Nanobody variants against Drosophila ribosomal protein eS19A

Our target was small ribosomal subunit protein eS19A from Drosophila melanogaster: PGVTVKDIDQHAVTKAVAVFLKKTGKLKVPDQMDIVKTAKFKELAPYDPDWFYVRCASILRHLYHRSPAGVGSITKIYGGRKRNGVHPSHFCRAADGAARKALQALEHARLVEKHPDGGRKLSSIGQRDLDRIANQIVFKQRDAAKQTGPIVISK

The starting binder was this nanobody: EVQLVESGGGLVQPGGSLTLSCAASGFTVDYAQMAWYRQAPGKKRELVAFISVTGRIYYMDSVKGRFTISRDNAKNSVYLQMNSLRAEDTAVYYCAALDFIDFRESWGQGTLVTVSS

Folding the sequences together gives this model.
Amino acid sequence: PGVTVKDIDQHAVTKAVAVFLKKTGKLKVPDQMDIVKTAKFKELAPYDPDWFYVRCASILRHLYHRSPAGVGSITKIYGGRKRNGVHPSHFCRAADGAARKALQALEHARLVEKHPDGGRKLSSIGQRDLDRIANQIVFKQRDAAKQTGPIVISK
Amino acid sequence: EVQLVESGGGLVQPGGSLTLSCAASGFTVDYAQMAWYRQAPGKKRELVAFISVTGRIYYMDSVKGRFTISRDNAKNSVYLQMNSLRAEDTAVYYCAALDFIDFRESWGQGTLVTVSS
């Protein structure tokens, strides 16, 4: 029972996982056109391959905390509200295509697998990789604290 | 809550320079994809530049070599240095952030840049 993903700043975890996914090279980054069909209110940079790695990392983090999950559940997480001038806002789900492509890529990389009851969950490989990344973050934080924290202990 | 506040807009002559600033609160700019958009009168809003969470930078073709996006984590701010300004750069410029956790968009109120003799 070492450090888990739940014990760390979630932004730090997501960034570290995205870097890891880019380094491994096992994700199939989809064609720009496959990603562009998005929720109508967002998607800042549909051409950026790093965007796909970040989306995949975010999905892995969500599956770590809540599993199993399908495309519908994932799109709800990434939904938002569209402003309509003076009219009440409306909740908009993110487009299914981006989430589906991300889950497919993660499954191909063996970090995610199908759940018997439907949807996807982290594979054992996925769980171990995320836990390893979490421990690396904590180890780096402890080392930084030794270098920059109180070094007053002189004996 | 997340808040983005742009500043630095104004009136400038063609060929001049401006620096736009975007101060963020409620999140760390290093953990978001930060972008500048602009909207000229009667036109659709368009992406000008972004800096990704991994440090990749993009510029639209018409501003390459003239504009520079940068991020200052100590001030939790993002900048757009605009040089060699042209009349077609006249627009309201918006700062936007897309966070890592839920991919939520946040937008500033905009700052007007006018390039005119």

Every structure and outcome here was predicted by a model, and none was measured in an experiment.

The first mutant was Phe100Met, in the binder's CDR3, where the phenylalanine lay against target His11, Thr14, Lys15 and Val54. It probably ranked worse, so the starting design remained the baseline. The methionine could not be placed reliably, leaving no contacts to explain the result.

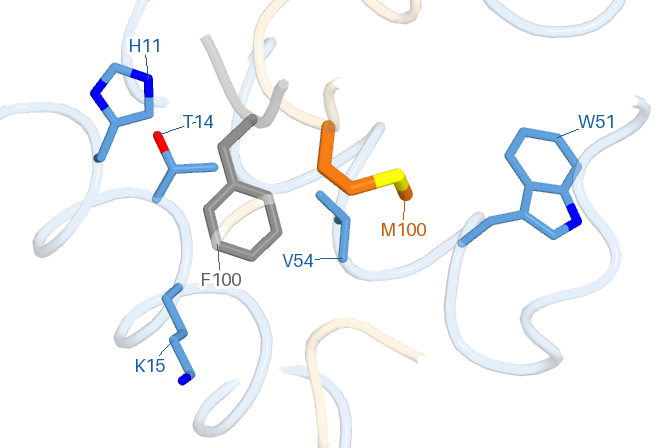
Phe100Met is shown near target His11, Thr14, Lys15 and Val54, with the old side chain gray, the new one orange and target residues blue. Only one of the repeated predictions is pictured each time, with dashes for its possible hydrogen bonds; the discussion ignores those that don't recur across predictions.

Next came Tyr31Asp, Gly55Asp and Asp102Asn, one in each CDR. Binder Tyr31 rested on target His11 and Lys15, Gly55 had no consistent partner, and Asp102 grazed target Arg61, His62, Ile77 and Tyr78. Predicted affinity was lower, and the edits were dropped. No dependable pose emerged. Losing the tyrosine's packing may have hurt, but this mutant could not separate the edits.

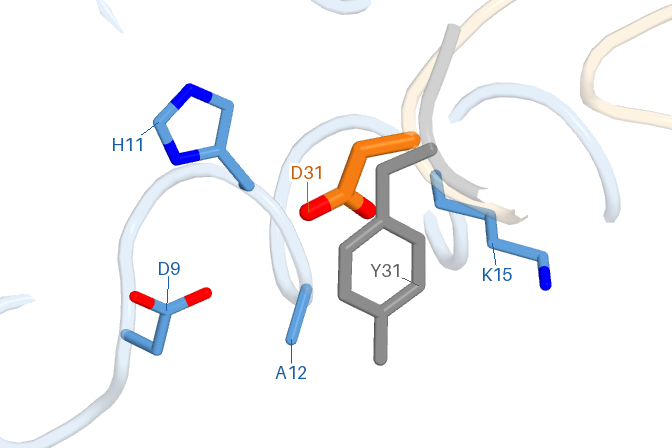
Tyr31Asp is shown beside target Asp9, His11, Ala12 and Lys15.

Ala97Met changed a CDR3 alanine that only brushed target Leu44. The ranking hardly moved, and the alanine stayed. With the modelled pose uncertain, we cannot say whether the longer side chain reached anything.

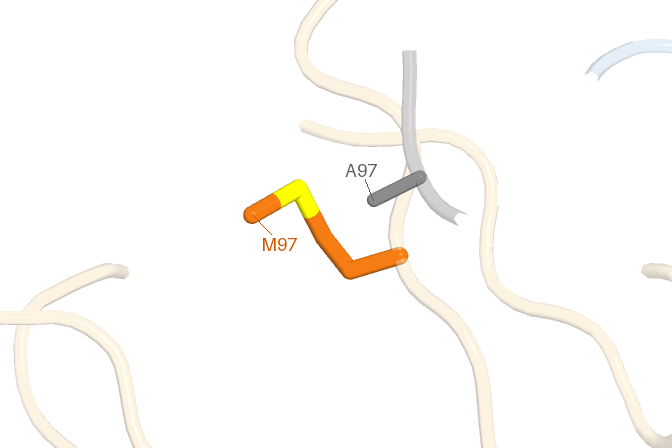
Ala97Met is shown with no target residue close enough to draw.

Phe103Leu replaced a CDR3 ring nestled among target Trp51, Val54, Arg55, Ser58 and Tyr78, with its backbone hydrogen-bonded to target Lys42. This mutant underperformed in silico and was set aside. Its pose was unresolved, but leucine plausibly offered too little surface for a site lined with aromatic rings.

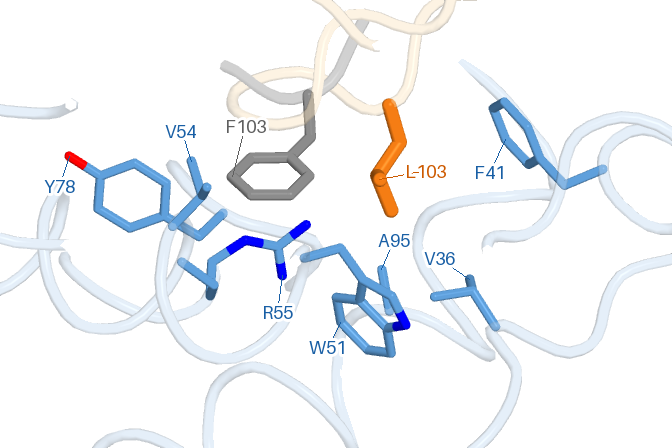
Phe103Leu is shown among target Trp51, Val54, Arg55 and Tyr78.

Ala32Tyr, Asp102Asn and Phe103Trp then came together. Binder Ala32, in CDR1, had no lasting contact, Asp102 skimmed the target, and Phe103 occupied the site just described. The modelled interaction got stronger, and this mutant became the baseline.

In a shifted pose, binder Tyr32 packed against target His11 and hydrogen-bonded to it, Asn102 grazed target Gln10 and His11, and Trp103 lay on target Arg55 and Tyr78. Binder Phe100 lost its packing on target Thr14, Lys15 and Val54. The added aromatic surface may have helped, although no single edit can take the credit.

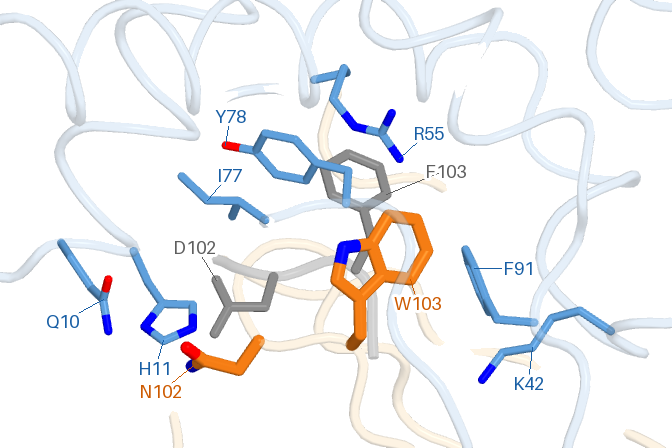
Phe103Trp and Asp102Asn are shown with target Gln10, His11, Lys42, Arg55 and Tyr78.

Asp30Glu lengthened a CDR1 residue that held target Lys15 through a salt bridge and a backbone hydrogen bond. Predicted affinity was essentially unchanged, so the baseline kept aspartate. The glutamate bridged to both Lys15 and Lys140 of the target, but binder Tyr32 and Thr54 lost hydrogen bonds, and the changes may have cancelled out.

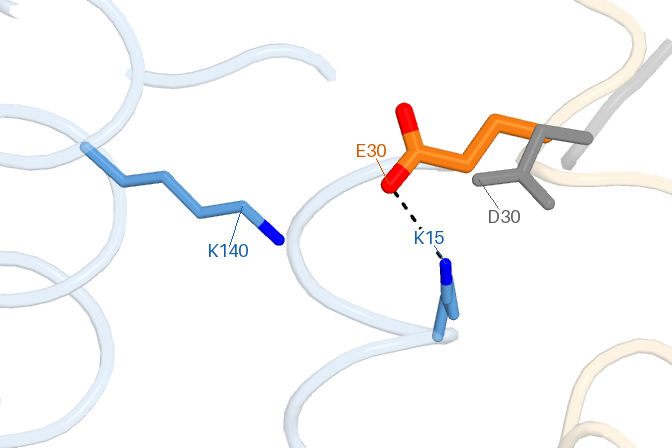
Asp30Glu is shown with target Lys15 and Lys140.

In CDR2, Arg56Tyr replaced an arginine lying against target Pro49 and Asp50. It ranked slightly better and was carried forward. The tyrosine settled on target Asp48 and Pro49, and binder Gln33 gained a hydrogen bond to that aspartate, while binder Thr54 let go of target Lys22. A flat ring may suit this proline-containing loop, with losses nearby limiting the gain.

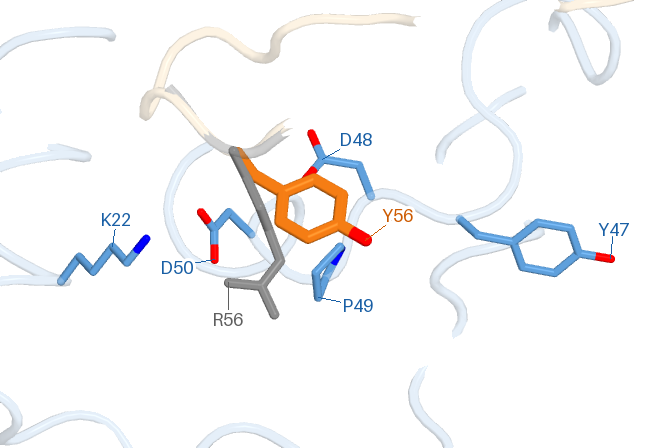
Arg56Tyr is shown beside target Tyr47, Asp48, Pro49 and Asp50.

The next mutant combined Tyr56Met, Leu98Phe and Arg104Ile. Binder Tyr56 sat on that same loop, while in CDR3, Leu98 touched target Phe41 and Leu44 and Arg104 had no regular partner. It ranked about level with the baseline and was not kept. Binder Met56 retained target Asp48 but not Pro49, Phe98 kept the leucine's partners, and Ile104 met target Arg83 and made a backbone hydrogen bond with target Arg81. Binder Tyr37 lost its hold on target Leu44, perhaps offsetting those gains.

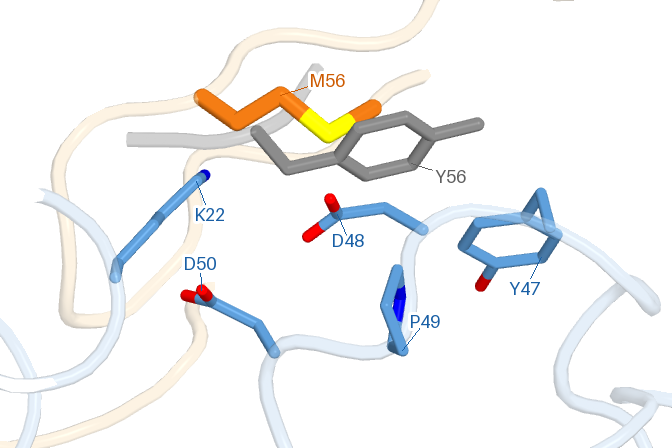
Tyr56Met is shown beside target Tyr47, Asp48, Pro49 and Asp50.

Phe100Val shrank a CDR3 side chain that by now only grazed target Val54. Predicted affinity was far higher, making this the new baseline. The valine packed against Val54, while binder Ile101 gained contact with target Arg61, binder Tyr31 with target Asp9, and binder Phe50 with target Tyr47. A compact, branched side chain probably fitted against this helix and let its neighbors settle. Hydrophobicity alone seems insufficient, since methionine had not helped in the starting design.

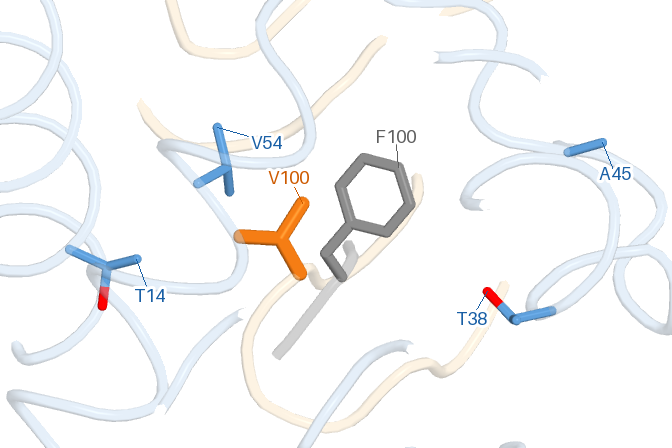
Phe100Val is shown with target Thr14, Thr38, Ala45 and Val54.

Tyr31Leu, Tyr32Phe and Val100Lys followed. Binder Tyr31 covered target Asp9, His11, Ala12 and Lys15, Tyr32 hydrogen-bonded to target His11, and Val100 rested on target Val54. The modelled interaction got much weaker, and the baseline stood. The pose moved, the leucine missed Asp9, and the phenylalanine lacked the hydroxyl for bonding to His11. The lysine turned instead to the backbone of target Glu43 and Ala45. A long, charged side chain may fit poorly beside Val54, but any of the edits could have contributed.

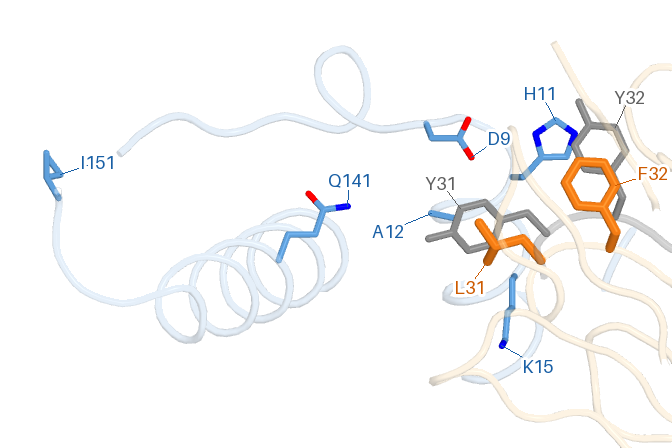
Tyr31Leu and Tyr32Phe are shown with target Asp9, His11, Ala12 and Lys15.

Gln33Leu altered a CDR1 residue in glancing contact with target Leu44 and Asp48. It performed much the same in silico, and glutamine was retained. The new leucine, along with binder Leu47 and Phe50, packed against target Pro46, but that extra contact apparently added little.

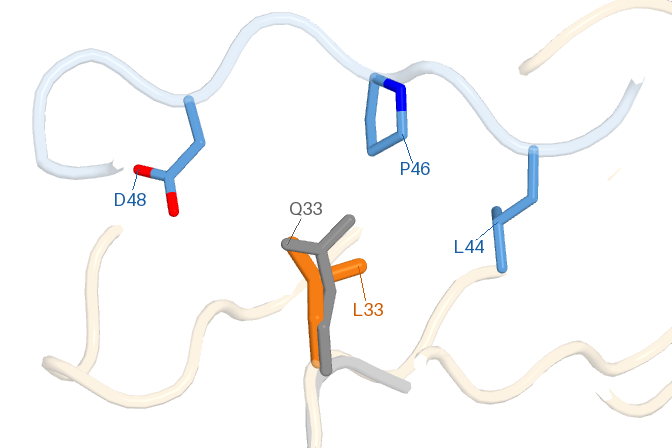
Gln33Leu is shown near target Leu44, Pro46 and Asp48.

Tyr31Asp was then made alone, replacing the ring that spanned target Asp9, His11, Ala12 and Lys15. The edit was expected to reduce affinity and was left behind. The aspartate still touched His11 and formed a salt bridge with Lys15, but it also sat near the negative charge of target Asp9. That repulsion and the lost packing probably outweighed the salt bridge.

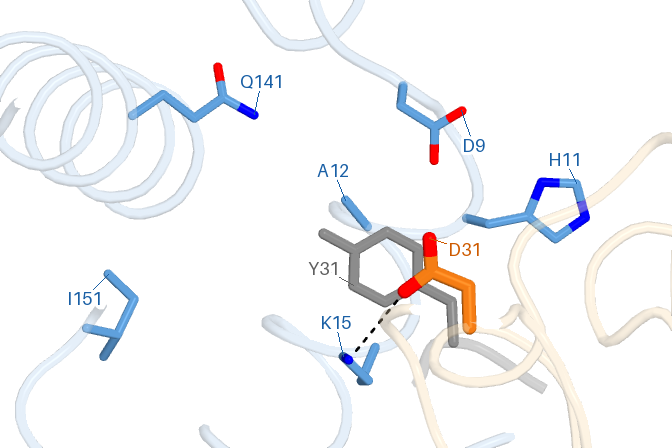
Tyr31Asp is shown against target Asp9, His11, Ala12 and Lys15.

Another mutant joined Tyr31Asp with Tyr56Arg and Val100Met. The old residues lay, respectively, around target His11, on target Asp48 and Pro49, and against target Val54. It ranked far worse, leaving the baseline unchanged. In an altered pose, binder Asp31 again approached target Asp9, Arg56 formed a salt bridge with target Asp48, and Met100 touched target Trp51 and Val54. Each new residue had looked less favorable in an earlier comparison, methionine only tentatively, so their costs may have accumulated.

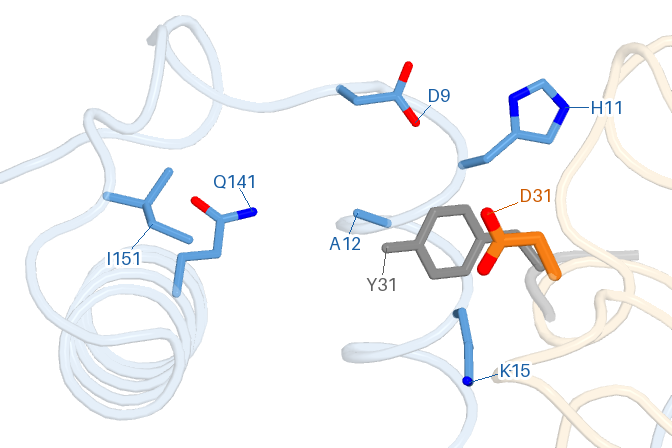
The Tyr31Asp edit of this mutant is shown with target Asp9, His11, Ala12 and Lys15.

Ile101Lys changed the CDR3 residue tucked against target Gln10, His11, Thr14 and Arg61. Predicted affinity was far lower, so isoleucine stayed. The binder repositioned, the lysine lay against target Val54, Ser58 and Tyr78, and binder Asp30 and Tyr32 lost hydrogen bonds. A positive charge was probably unwelcome beside target Arg61, where a nonpolar side chain had fitted.

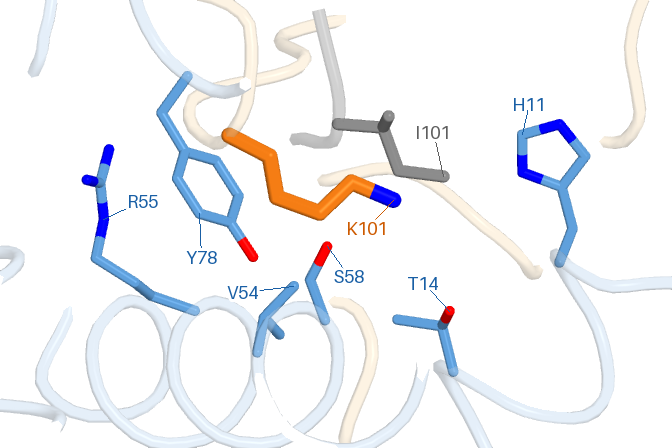
Ile101Lys is shown near target His11, Thr14, Val54, Ser58 and Tyr78, with the old binder laid onto the new pose.

Then came Tyr32Ala, Tyr56Arg and Glu105Thr. Binder Tyr32 held target His11, Tyr56 covered target Asp48 and Pro49, and Glu105, in CDR3, sat near the like-charged target Glu43. The mutant underperformed by a wide margin in silico and was dropped. As the pose shifted, binder Ala32 made no stable contact, although Arg56 bridged to target Asp48 and Thr105 hydrogen-bonded to target Glu43. Since position 56 alone had mattered only slightly, losing Tyr32 is a plausible cause, but it was never tested separately.

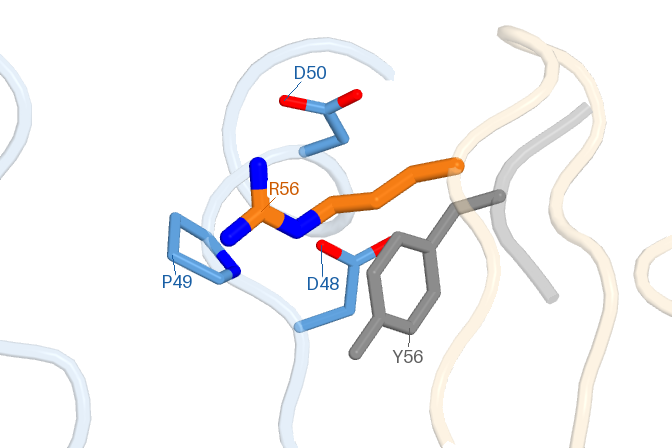
Tyr56Arg is shown with target Asp48, Pro49 and Asp50.

The best design overall carried Ala32Tyr, Arg56Tyr, Phe100Val, Asp102Asn and Phe103Trp: EVQLVESGGGLVQPGGSLTLSCAASGFTVDYYQMAWYRQAPGKKRELVAFISVTGYIYYMDSVKGRFTISRDNAKNSVYLQMNSLRAEDTAVYYCAALDVINWRESWGQGTLVTVSS

It ranked far better than the start, and its interface was predicted with moderate confidence.

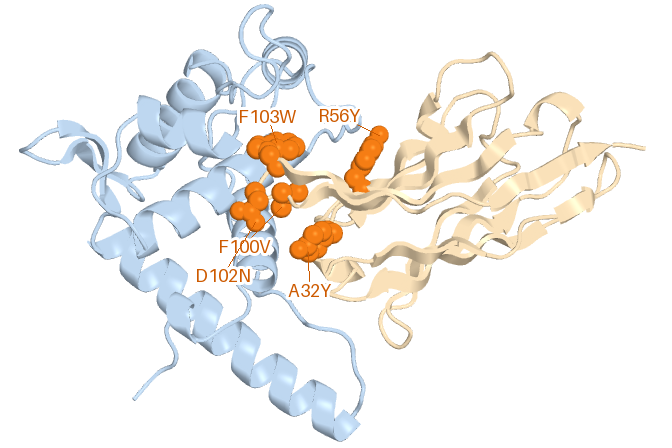
The whole final complex is shown with the target pale blue, the binder pale orange and side chains that differ from the start as orange spheres.

So what did this target want from a binder? In CDR3, the predictions favored branched, nonpolar side chains, with valine at 100 against target Val54 and isoleucine at 101 between target His11 and Arg61, plus a large aromatic at 103 among target Trp51, Arg55 and Tyr78. In CDR1, they favored tyrosine at 31, and probably at 32, around target His11, while either acid at 30 paired with target Lys15. In CDR2, tyrosine at 56 offered a small advantage on target Asp48 and Pro49.

The predictions argued against an acid at binder position 31, lysine at 101, leucine at 103 and, less certainly, long side chains at 100. They favored well-fitted packing, and a new salt bridge was never enough to lift the ranking.